# Swapping side chains on a nanobody against a Bacillus DUF2441 protein

The target was a DUF2441 domain-containing protein from Bacillus: MDKIYHIRNTAIHNEMKQGEIIQCGQELNPFMAPYYKDDMYFSSNQAHLIRLLGYYWHFARETAFEEVRKESFPSLPSRHKCLFATSEEGLRYWIEEFNHPKYQVAEIQVAGEVFKGDASFVNGQGLSLNTVKQKAERYWNGESLDNSKIEYLIDGEVQIVKILNEKDIKQLLKLN

The starting binder was this nanobody, numbered sequentially along its chain: EVQLVESGGGLVQAGGSLRLSCVASGIPFNIYGMAWYRQPPGNERDWVATIYGSETNYADSVKGRFTVSRDNAKNTLYLQMNSLEPEDTATYYCWDDFDKIWGQGTLVTVSS

Folding the sequences together gives this model.
Amino acid sequence: MDKIYHIRNTAIHNEMKQGEIIQCGQELNPFMAPYYKDDMYFSSNQAHLIRLLGYYWHFARETAFEEVRKESFPSLPSRHKCLFATSEEGLRYWIEEFNHPKYQVAEIQVAGEVFKGDASFVNGQGLSLNTVKQKAERYWNGESLDNSKIEYLIDGEVQIVKILNEKDIKQLLKLN
Amino acid sequence: EVQLVESGGGLVQAGGSLRLSCVASGIPFNIYGMAWYRQPPGNERDWVATIYGSETNYADSVKGRFTVSRDNAKNTLYLQMNSLEPEDTATYYCWDDFDKIWGQGTLVTVSS
Repeated sequence: MDKIYHIRNTAIHNEMKQGEIIQCGQELNPFMAPYYKDDMYFSSNQAHLIRLLGYYWHFARETAFEEVRKESFPSLPSRHKCLFATSEEGLRYWIEEFNHPKYQVAEIQVAGEVFKGDASFVNGQGLSLNTVKQKAERYWNGESLDNSKIEYLIDGEVQIVKILNEKDIKQLLKLN
Repeated sequence: EVQLVESGGGLVQAGGSLRLSCVASGIPFNIYGMAWYRQPPGNERDWVATIYGSETNYADSVKGRFTVSRDNAKNTLYLQMNSLEPEDTATYYCWDDFDKIWGQGTLVTVSS
């Protein structure tokens, strides 16, 4: 079995511990929680406004993906409630994409539902709703375009098997 | 342009208290993923406390002594530090996870 990894933003969340058990799939995950719970402030500052536009575009996209899931793939894990993970091949892309100033990588084991998605279908900005829903259909059908962008959506019980140290991460990313 | 400004640092005797503030300059900031870090002299930045939505979390070394809070009307994040110890001596930074920016820091020195 190929190993799967979870990346946690420890710049704002507590560190993981080896042997820790995480239950996921029933409550909003930290990725989606802000969209439901927090009002955002607006300003005329251009850089802030551009980031805010990206924030709400991501929310609209995630809403469209969930609508397609509910209508056509209801047994698959929800992106709103899952725990996200990736493969060894995907680690470099996701570490760079998240760009967290502090993070942990953990090898995990799962008892529950796992969906293998390709984030190539999730990417993009300024897309029409029809285009987004077409990409969502392909995503939920399990199409694969780029193995470096694999994400696992997990609904169930996750055990933290091993917390990777800096040397382990460098070896997996083939960095000096 | 957009920056976080910490204030309230200074010299305090062990057992004393300080309140740090972090204010966004130039824009209102969104207070759903912010944290306090500290960098002791000659060391790396260590996580201190986080506020994420309505939830707060603390490093074990500061639990019960430090409190993170916010005032949305003032766009200000606070760190109330009580029962200060010499080991708390550090430059304290705030981190805004939405804008991905650090503040410039405020120095806290705790004398014995």

Every structure here, and every verdict on binding, was computed rather than measured.

1. The first variant gave the binder glutamine in place of Asp97 and threonine in place of Asp99, and the prediction was that this weakened binding. In CDR3, Asp97 had hydrogen-bonded to the target's Asn9 and touched its Ile12, while Asp99 had formed a salt bridge with its Arg51. With both charges gone, no reliable pose emerged. We couldn't blame either swap alone, and the starting design remained our reference.

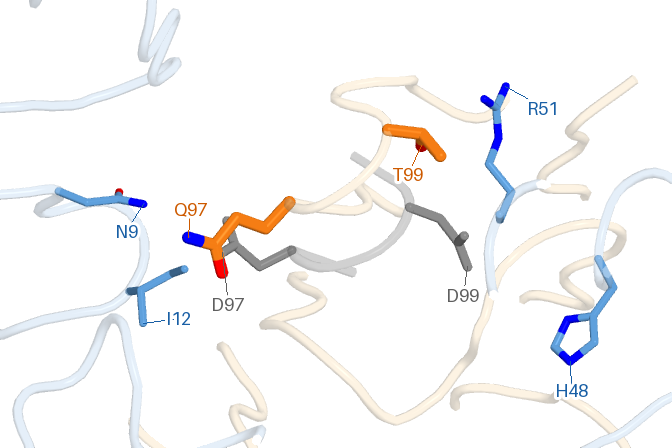
Glutamine for Asp97 and threonine for Asp99 near target Asn9, Ile12 and Arg51, with old side chains gray, new ones orange and target residues blue. Dashes in these pictures mark polar contacts in a single prediction; the description keeps to bonds found in a majority of the models.

2. With valine in place of the binder's Ile31, predicted affinity held about level. This CDR1 position had lacked a steady contact, and the shorter valine now rested against the target's Met40. That hydrophobic touch apparently added little, and the reference stayed.

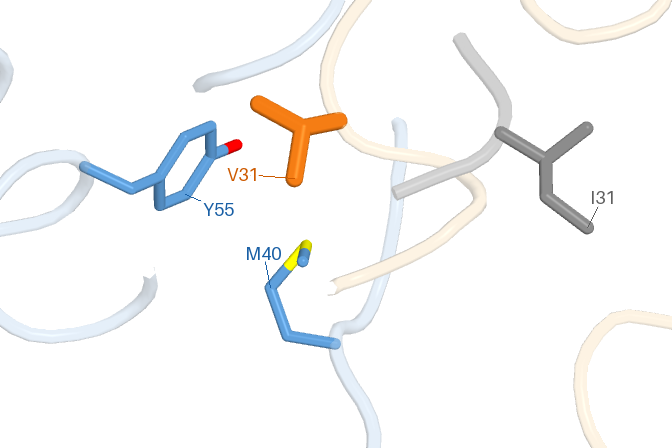
Valine for Ile31 near target Met40 and Tyr55, with the old binder laid onto the new pose.

3. The binder next took valine in place of Ile31, isoleucine in place of Tyr52, lysine in place of Asn57 and tyrosine in place of Phe98. Its modelled grip tightened. Val31 met the target's Tyr55. In CDR2, Ile52 kept only target Ile12, giving up His13, Pro30 and Pro34, and position 57 moved its hydrogen bond from target Asn14 to His13. Tyr98 lay against target Arg51 as phenylalanine had, while the binder's Trp102 left target Pro101. No single swap could claim the gain, and all four entered the new reference.

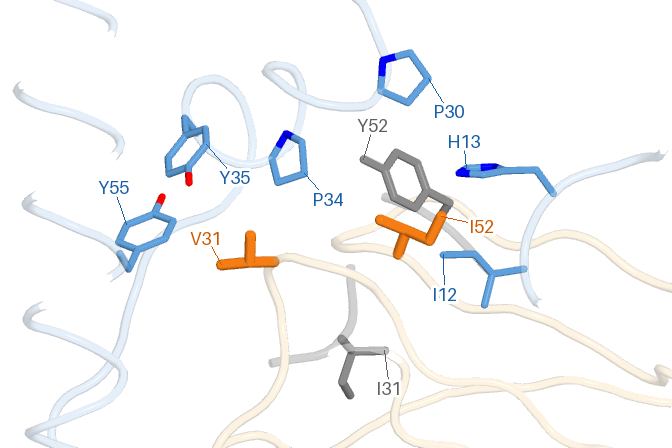
Isoleucine for Tyr52 and valine for Ile31, with target Ile12, His13, Pro30, Pro34 and Tyr55.

4. Glycine in place of the binder's Lys100 was predicted to weaken binding greatly. This CDR3 lysine had hydrogen-bonded to the target's His100, and without it the nanobody couldn't be placed with confidence. Glycine has no side chain and frees the backbone, so both lost contact and a floppier loop may have mattered. Lysine stayed.

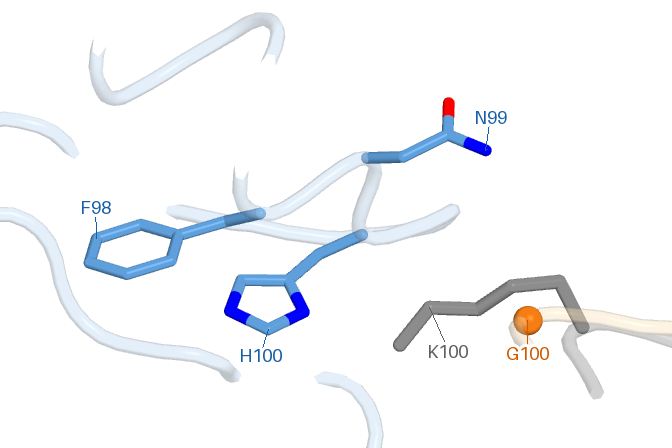
Glycine for Lys100 beside target Phe98, Asn99 and His100.

5. As a result of lysine in place of the binder's Glu55, computed affinity rose sharply. Yet neither residue at this CDR2 position made a steady contact. Elsewhere, the binder's Tyr37 traded a hydrogen bond to target Ala11 for contact with Pro101, its Trp47 reached target Ala11, and its Thr50 let go of target Ile12. Its Glu44 also approached the target's like-charged Glu166. These shifts didn't clearly explain so large a gain, though longer-range electrostatics may have contributed. This variant became the reference.

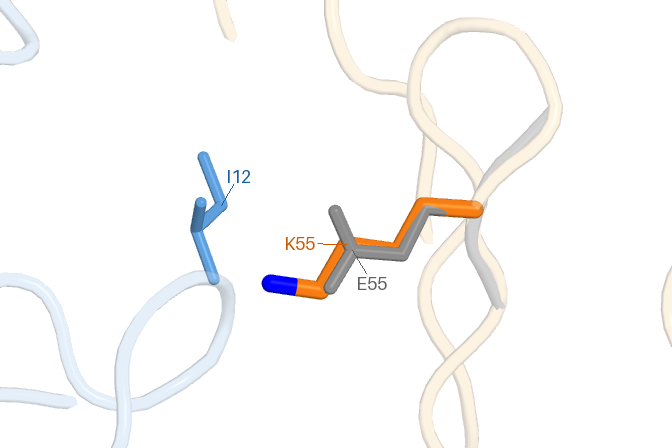
Lysine for Glu55 with target Ile12, the old binder overlaid on the new pose.

6. The binder was altered by leucine in place of Trp95, and its predicted grip stayed much as it was. Both CDR3 side chains sat against the target's Pro101, suggesting that a smaller hydrophobic group could do the job. Among other shifts, binder Asp97 gained target Ile12 and binder Tyr98 lost target Arg51. The reference kept tryptophan.

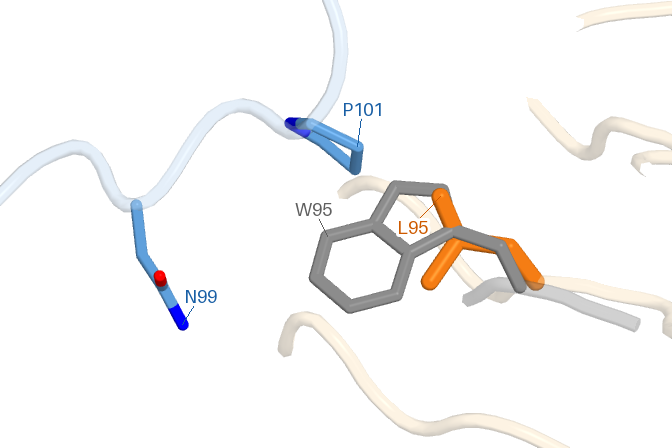
Leucine for Trp95 beside target Asn99 and Pro101.

7. For proline in place of the binder's Asp99, the forecast was far weaker binding. The aspartate had lain against the target's Arg51 and paired with its charge, whereas this variant had no convincing pose. Losing the salt bridge was a likely cause, although proline may also have distorted CDR3. The swap was dropped.

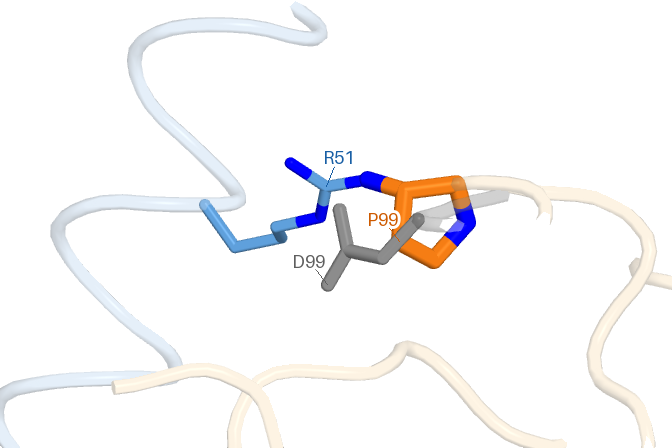
Proline for Asp99 beside target Arg51.

8. With the binder carrying glutamine in place of Tyr32, valine in place of Lys55, isoleucine in place of Asp99 and tyrosine in place of Lys100, expected affinity fell steeply. Tyr32 had touched target Tyr55, Asp99 had paired with target Arg51, and Lys100 had engaged the target loop from Phe98 to His100. The binder's Lys55 had no steady partner. No trustworthy pose remained, which fitted the earlier losses at positions 99 and 100 without isolating a culprit. The reference stood.

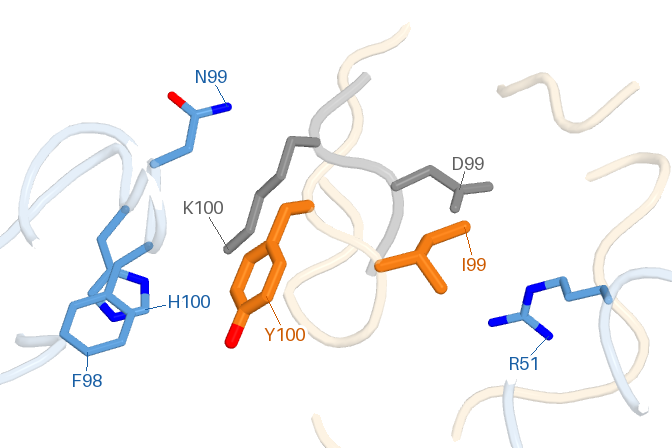
Tyrosine for Lys100 and isoleucine for Asp99, with target Arg51, Phe98, Asn99 and His100.

9. The binder then received leucine in place of Pro28, in CDR1. Its modelled hold grew firmer. Proline had touched the target's Met40, His48 and Arg51; leucine kept Met40 and Arg51 and reached along the helix to Leu52 and Tyr55. The longer hydrophobic side chain probably covered that patch better. Meanwhile, the backbone of binder Ile27 hydrogen-bonded to target His48, and binder Tyr32 engaged target Phe31 and Pro34. Leucine joined the reference.

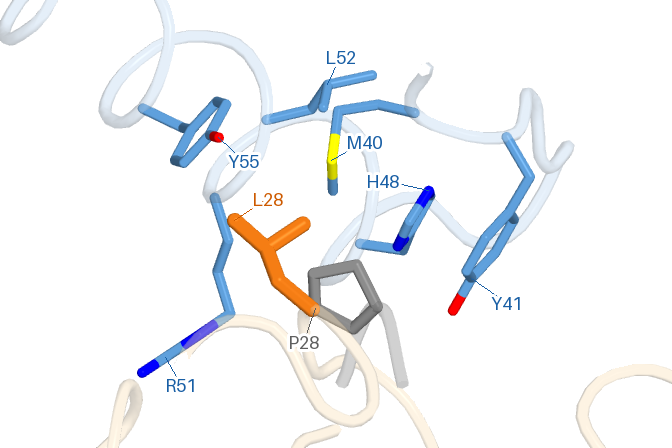
Leucine for Pro28 among target Met40, His48, Arg51, Leu52 and Tyr55.

10. Phenylalanine in place of Tyr32 and leucine in place of Met34, both in the binder's CDR1, were predicted to strengthen binding. Tyrosine had hydrogen-bonded to the backbone of target Phe31 and touched Phe31 and Pro34. Phenylalanine, lacking the hydroxyl, settled against target Pro34 and Tyr55, plausible company for a nonpolar ring. Binder position 34 made no steady contact before or after, while binder Val31 gained target Asp38 and binder Asp97 gained target Ile12. The swaps entered the reference together, their separate contributions unknown.

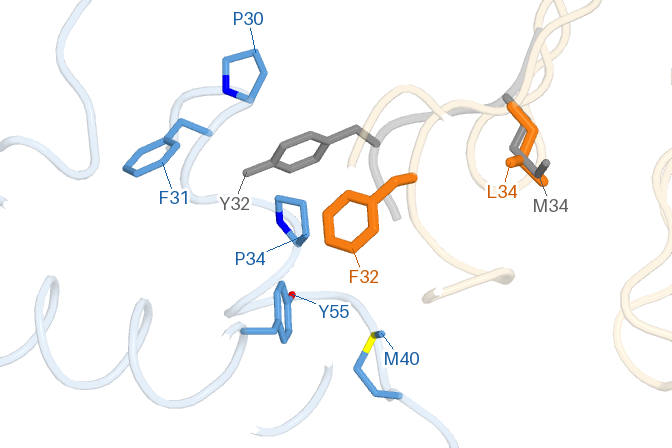
Phenylalanine for Tyr32 and leucine for Met34, with target Phe31, Pro34 and Tyr55.

11. With glutamate in place of the binder's Asp99, computed affinity hardly moved. The longer acid preserved both the packing and the salt bridge with target Arg51. Set beside the threonine, proline and isoleucine variants, this suggested that charge mattered more than exact length. The reference retained aspartate.

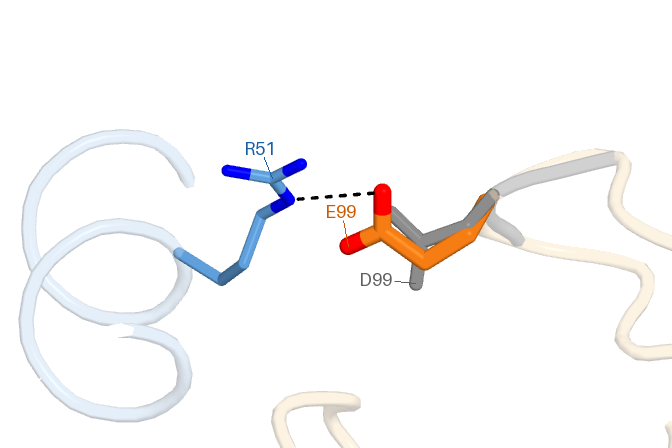
Glutamate for Asp99 beside target Arg51.

12. The binder was given glutamate in place of Tyr98. Its predicted grip loosened. The CDR3 ring had leaned on target Tyr55, whereas glutamate only grazed target Arg51. Binder Phe32 also lost target Pro34, although binder Leu28 gained target His48 and binder Lys100 gained target Asn99. A charged group was presumably a poor substitute for a ring here, and tyrosine stayed.

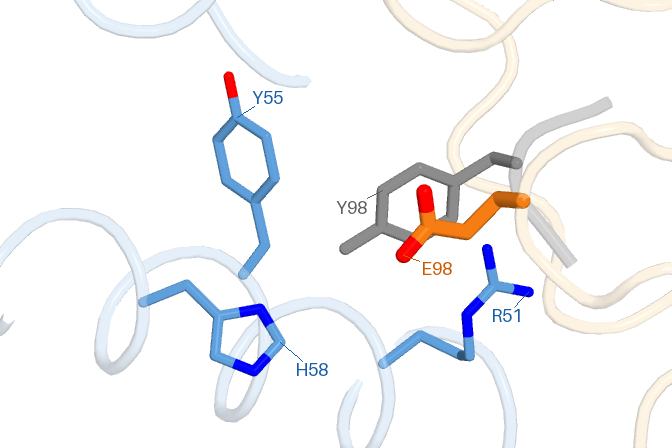
Glutamate for Tyr98 near target Arg51, Tyr55 and His58.

13. Aspartate in place of the binder's Ser54 was computed to leave binding essentially unchanged. Neither CDR2 residue touched the target steadily. Adding an acid right beside the binder's Lys55 thus seemed harmless, which argued against net charge alone explaining variant 5. Serine remained in the reference.

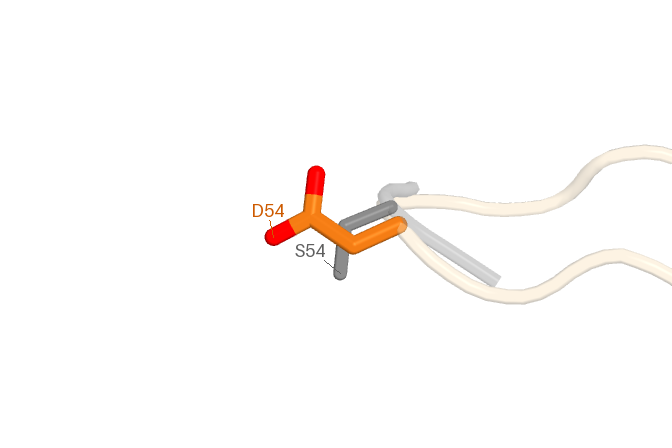
Aspartate for Ser54, with no target residue near enough to draw.

14. As a result of tryptophan in place of the binder's Thr50, predicted affinity dropped sharply. This CDR2 threonine had nestled against target Ala11 and hydrogen-bonded to its backbone. The variant had no dependable pose, perhaps because the bulky ring couldn't fit so close to the target loop. Threonine was kept.

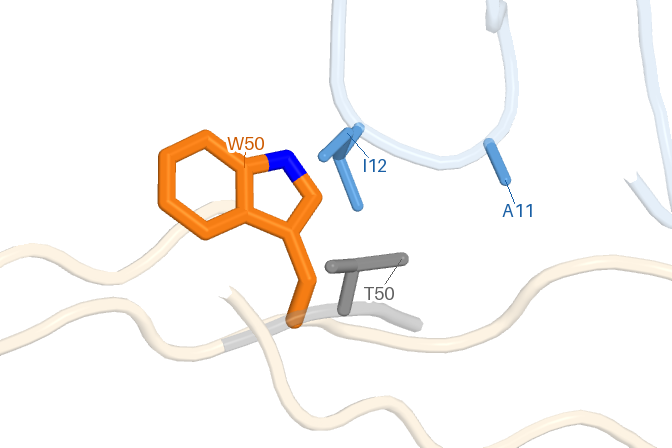
Tryptophan for Thr50 beside target Ala11 and Ile12.

15. The binder was altered by histidine in place of Tyr98, and its modelled hold was about the same. Histidine only brushed target Tyr55, where tyrosine had rested against it. Close packing there therefore seemed dispensable, and glutamate's trouble may have been its charge or its lack of a ring. The reference was unchanged.

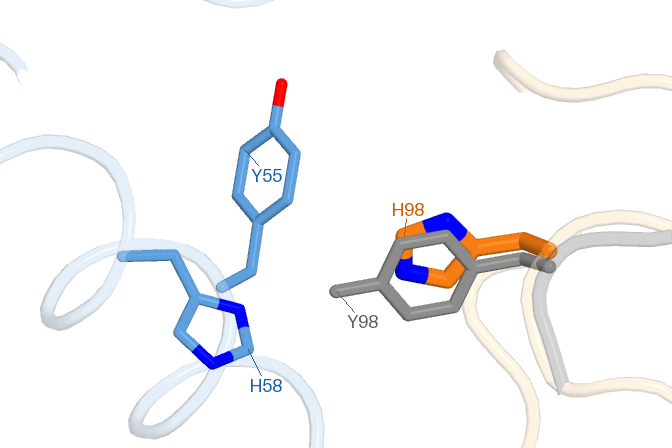
Histidine for Tyr98 near target Tyr55 and His58.

16. For threonine in place of the binder's Val31, the prediction was little change in binding. Valine had touched the target's Pro34, Asp38 and Met40, while threonine, similar in shape but polar, kept only Asp38. Those hydrophobic contacts apparently weren't decisive. Valine stayed.

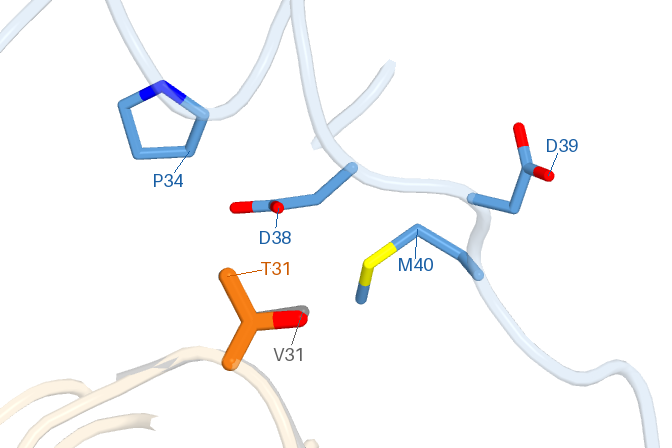
Threonine for Val31 among target Pro34, Asp38 and Met40.

The best design overall was variant 10, which had a confidently modelled interface and was predicted to bind far better than the start: EVQLVESGGGLVQAGGSLRLSCVASGILFNVFGLAWYRQPPGNERDWVATIIGSKTKYADSVKGRFTVSRDNAKNTLYLQMNSLEPEDTATYYCWDDYDKIWGQGTLVTVSS

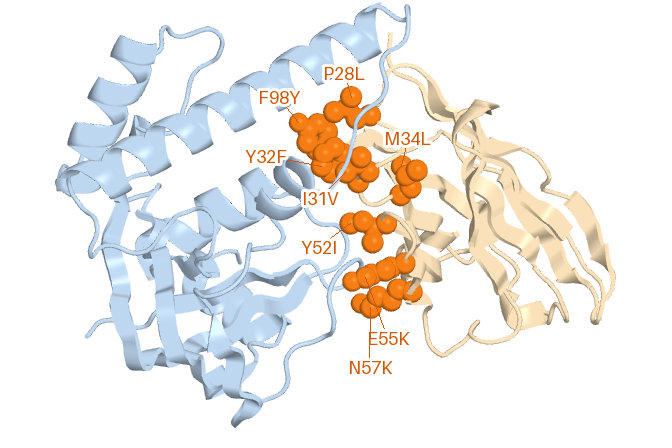
The whole final complex, with the target pale blue, the binder pale orange and the side chains that differ from the start as orange spheres.

So what did this target want? In CDR1, the predictions favored hydrophobic side chains: leucine at 28 against the target's Met40, Leu52 and Tyr55, and phenylalanine at 32 against its Pro34 and Tyr55, though that came only together with leucine at 34. In CDR3, they favored an acid at 99 facing target Arg51, lysine at 100 by target His100, a ring at 98, and tryptophan or leucine at 95 on target Pro101. In CDR2, they favored a small threonine at 50 against target Ala11 and, for reasons the contacts left unclear, lysine over glutamate at 55.

The binder swaps they counselled against were a bulky tryptophan at 50, glutamate at 98, glycine at 100, and removal of the acid at 99.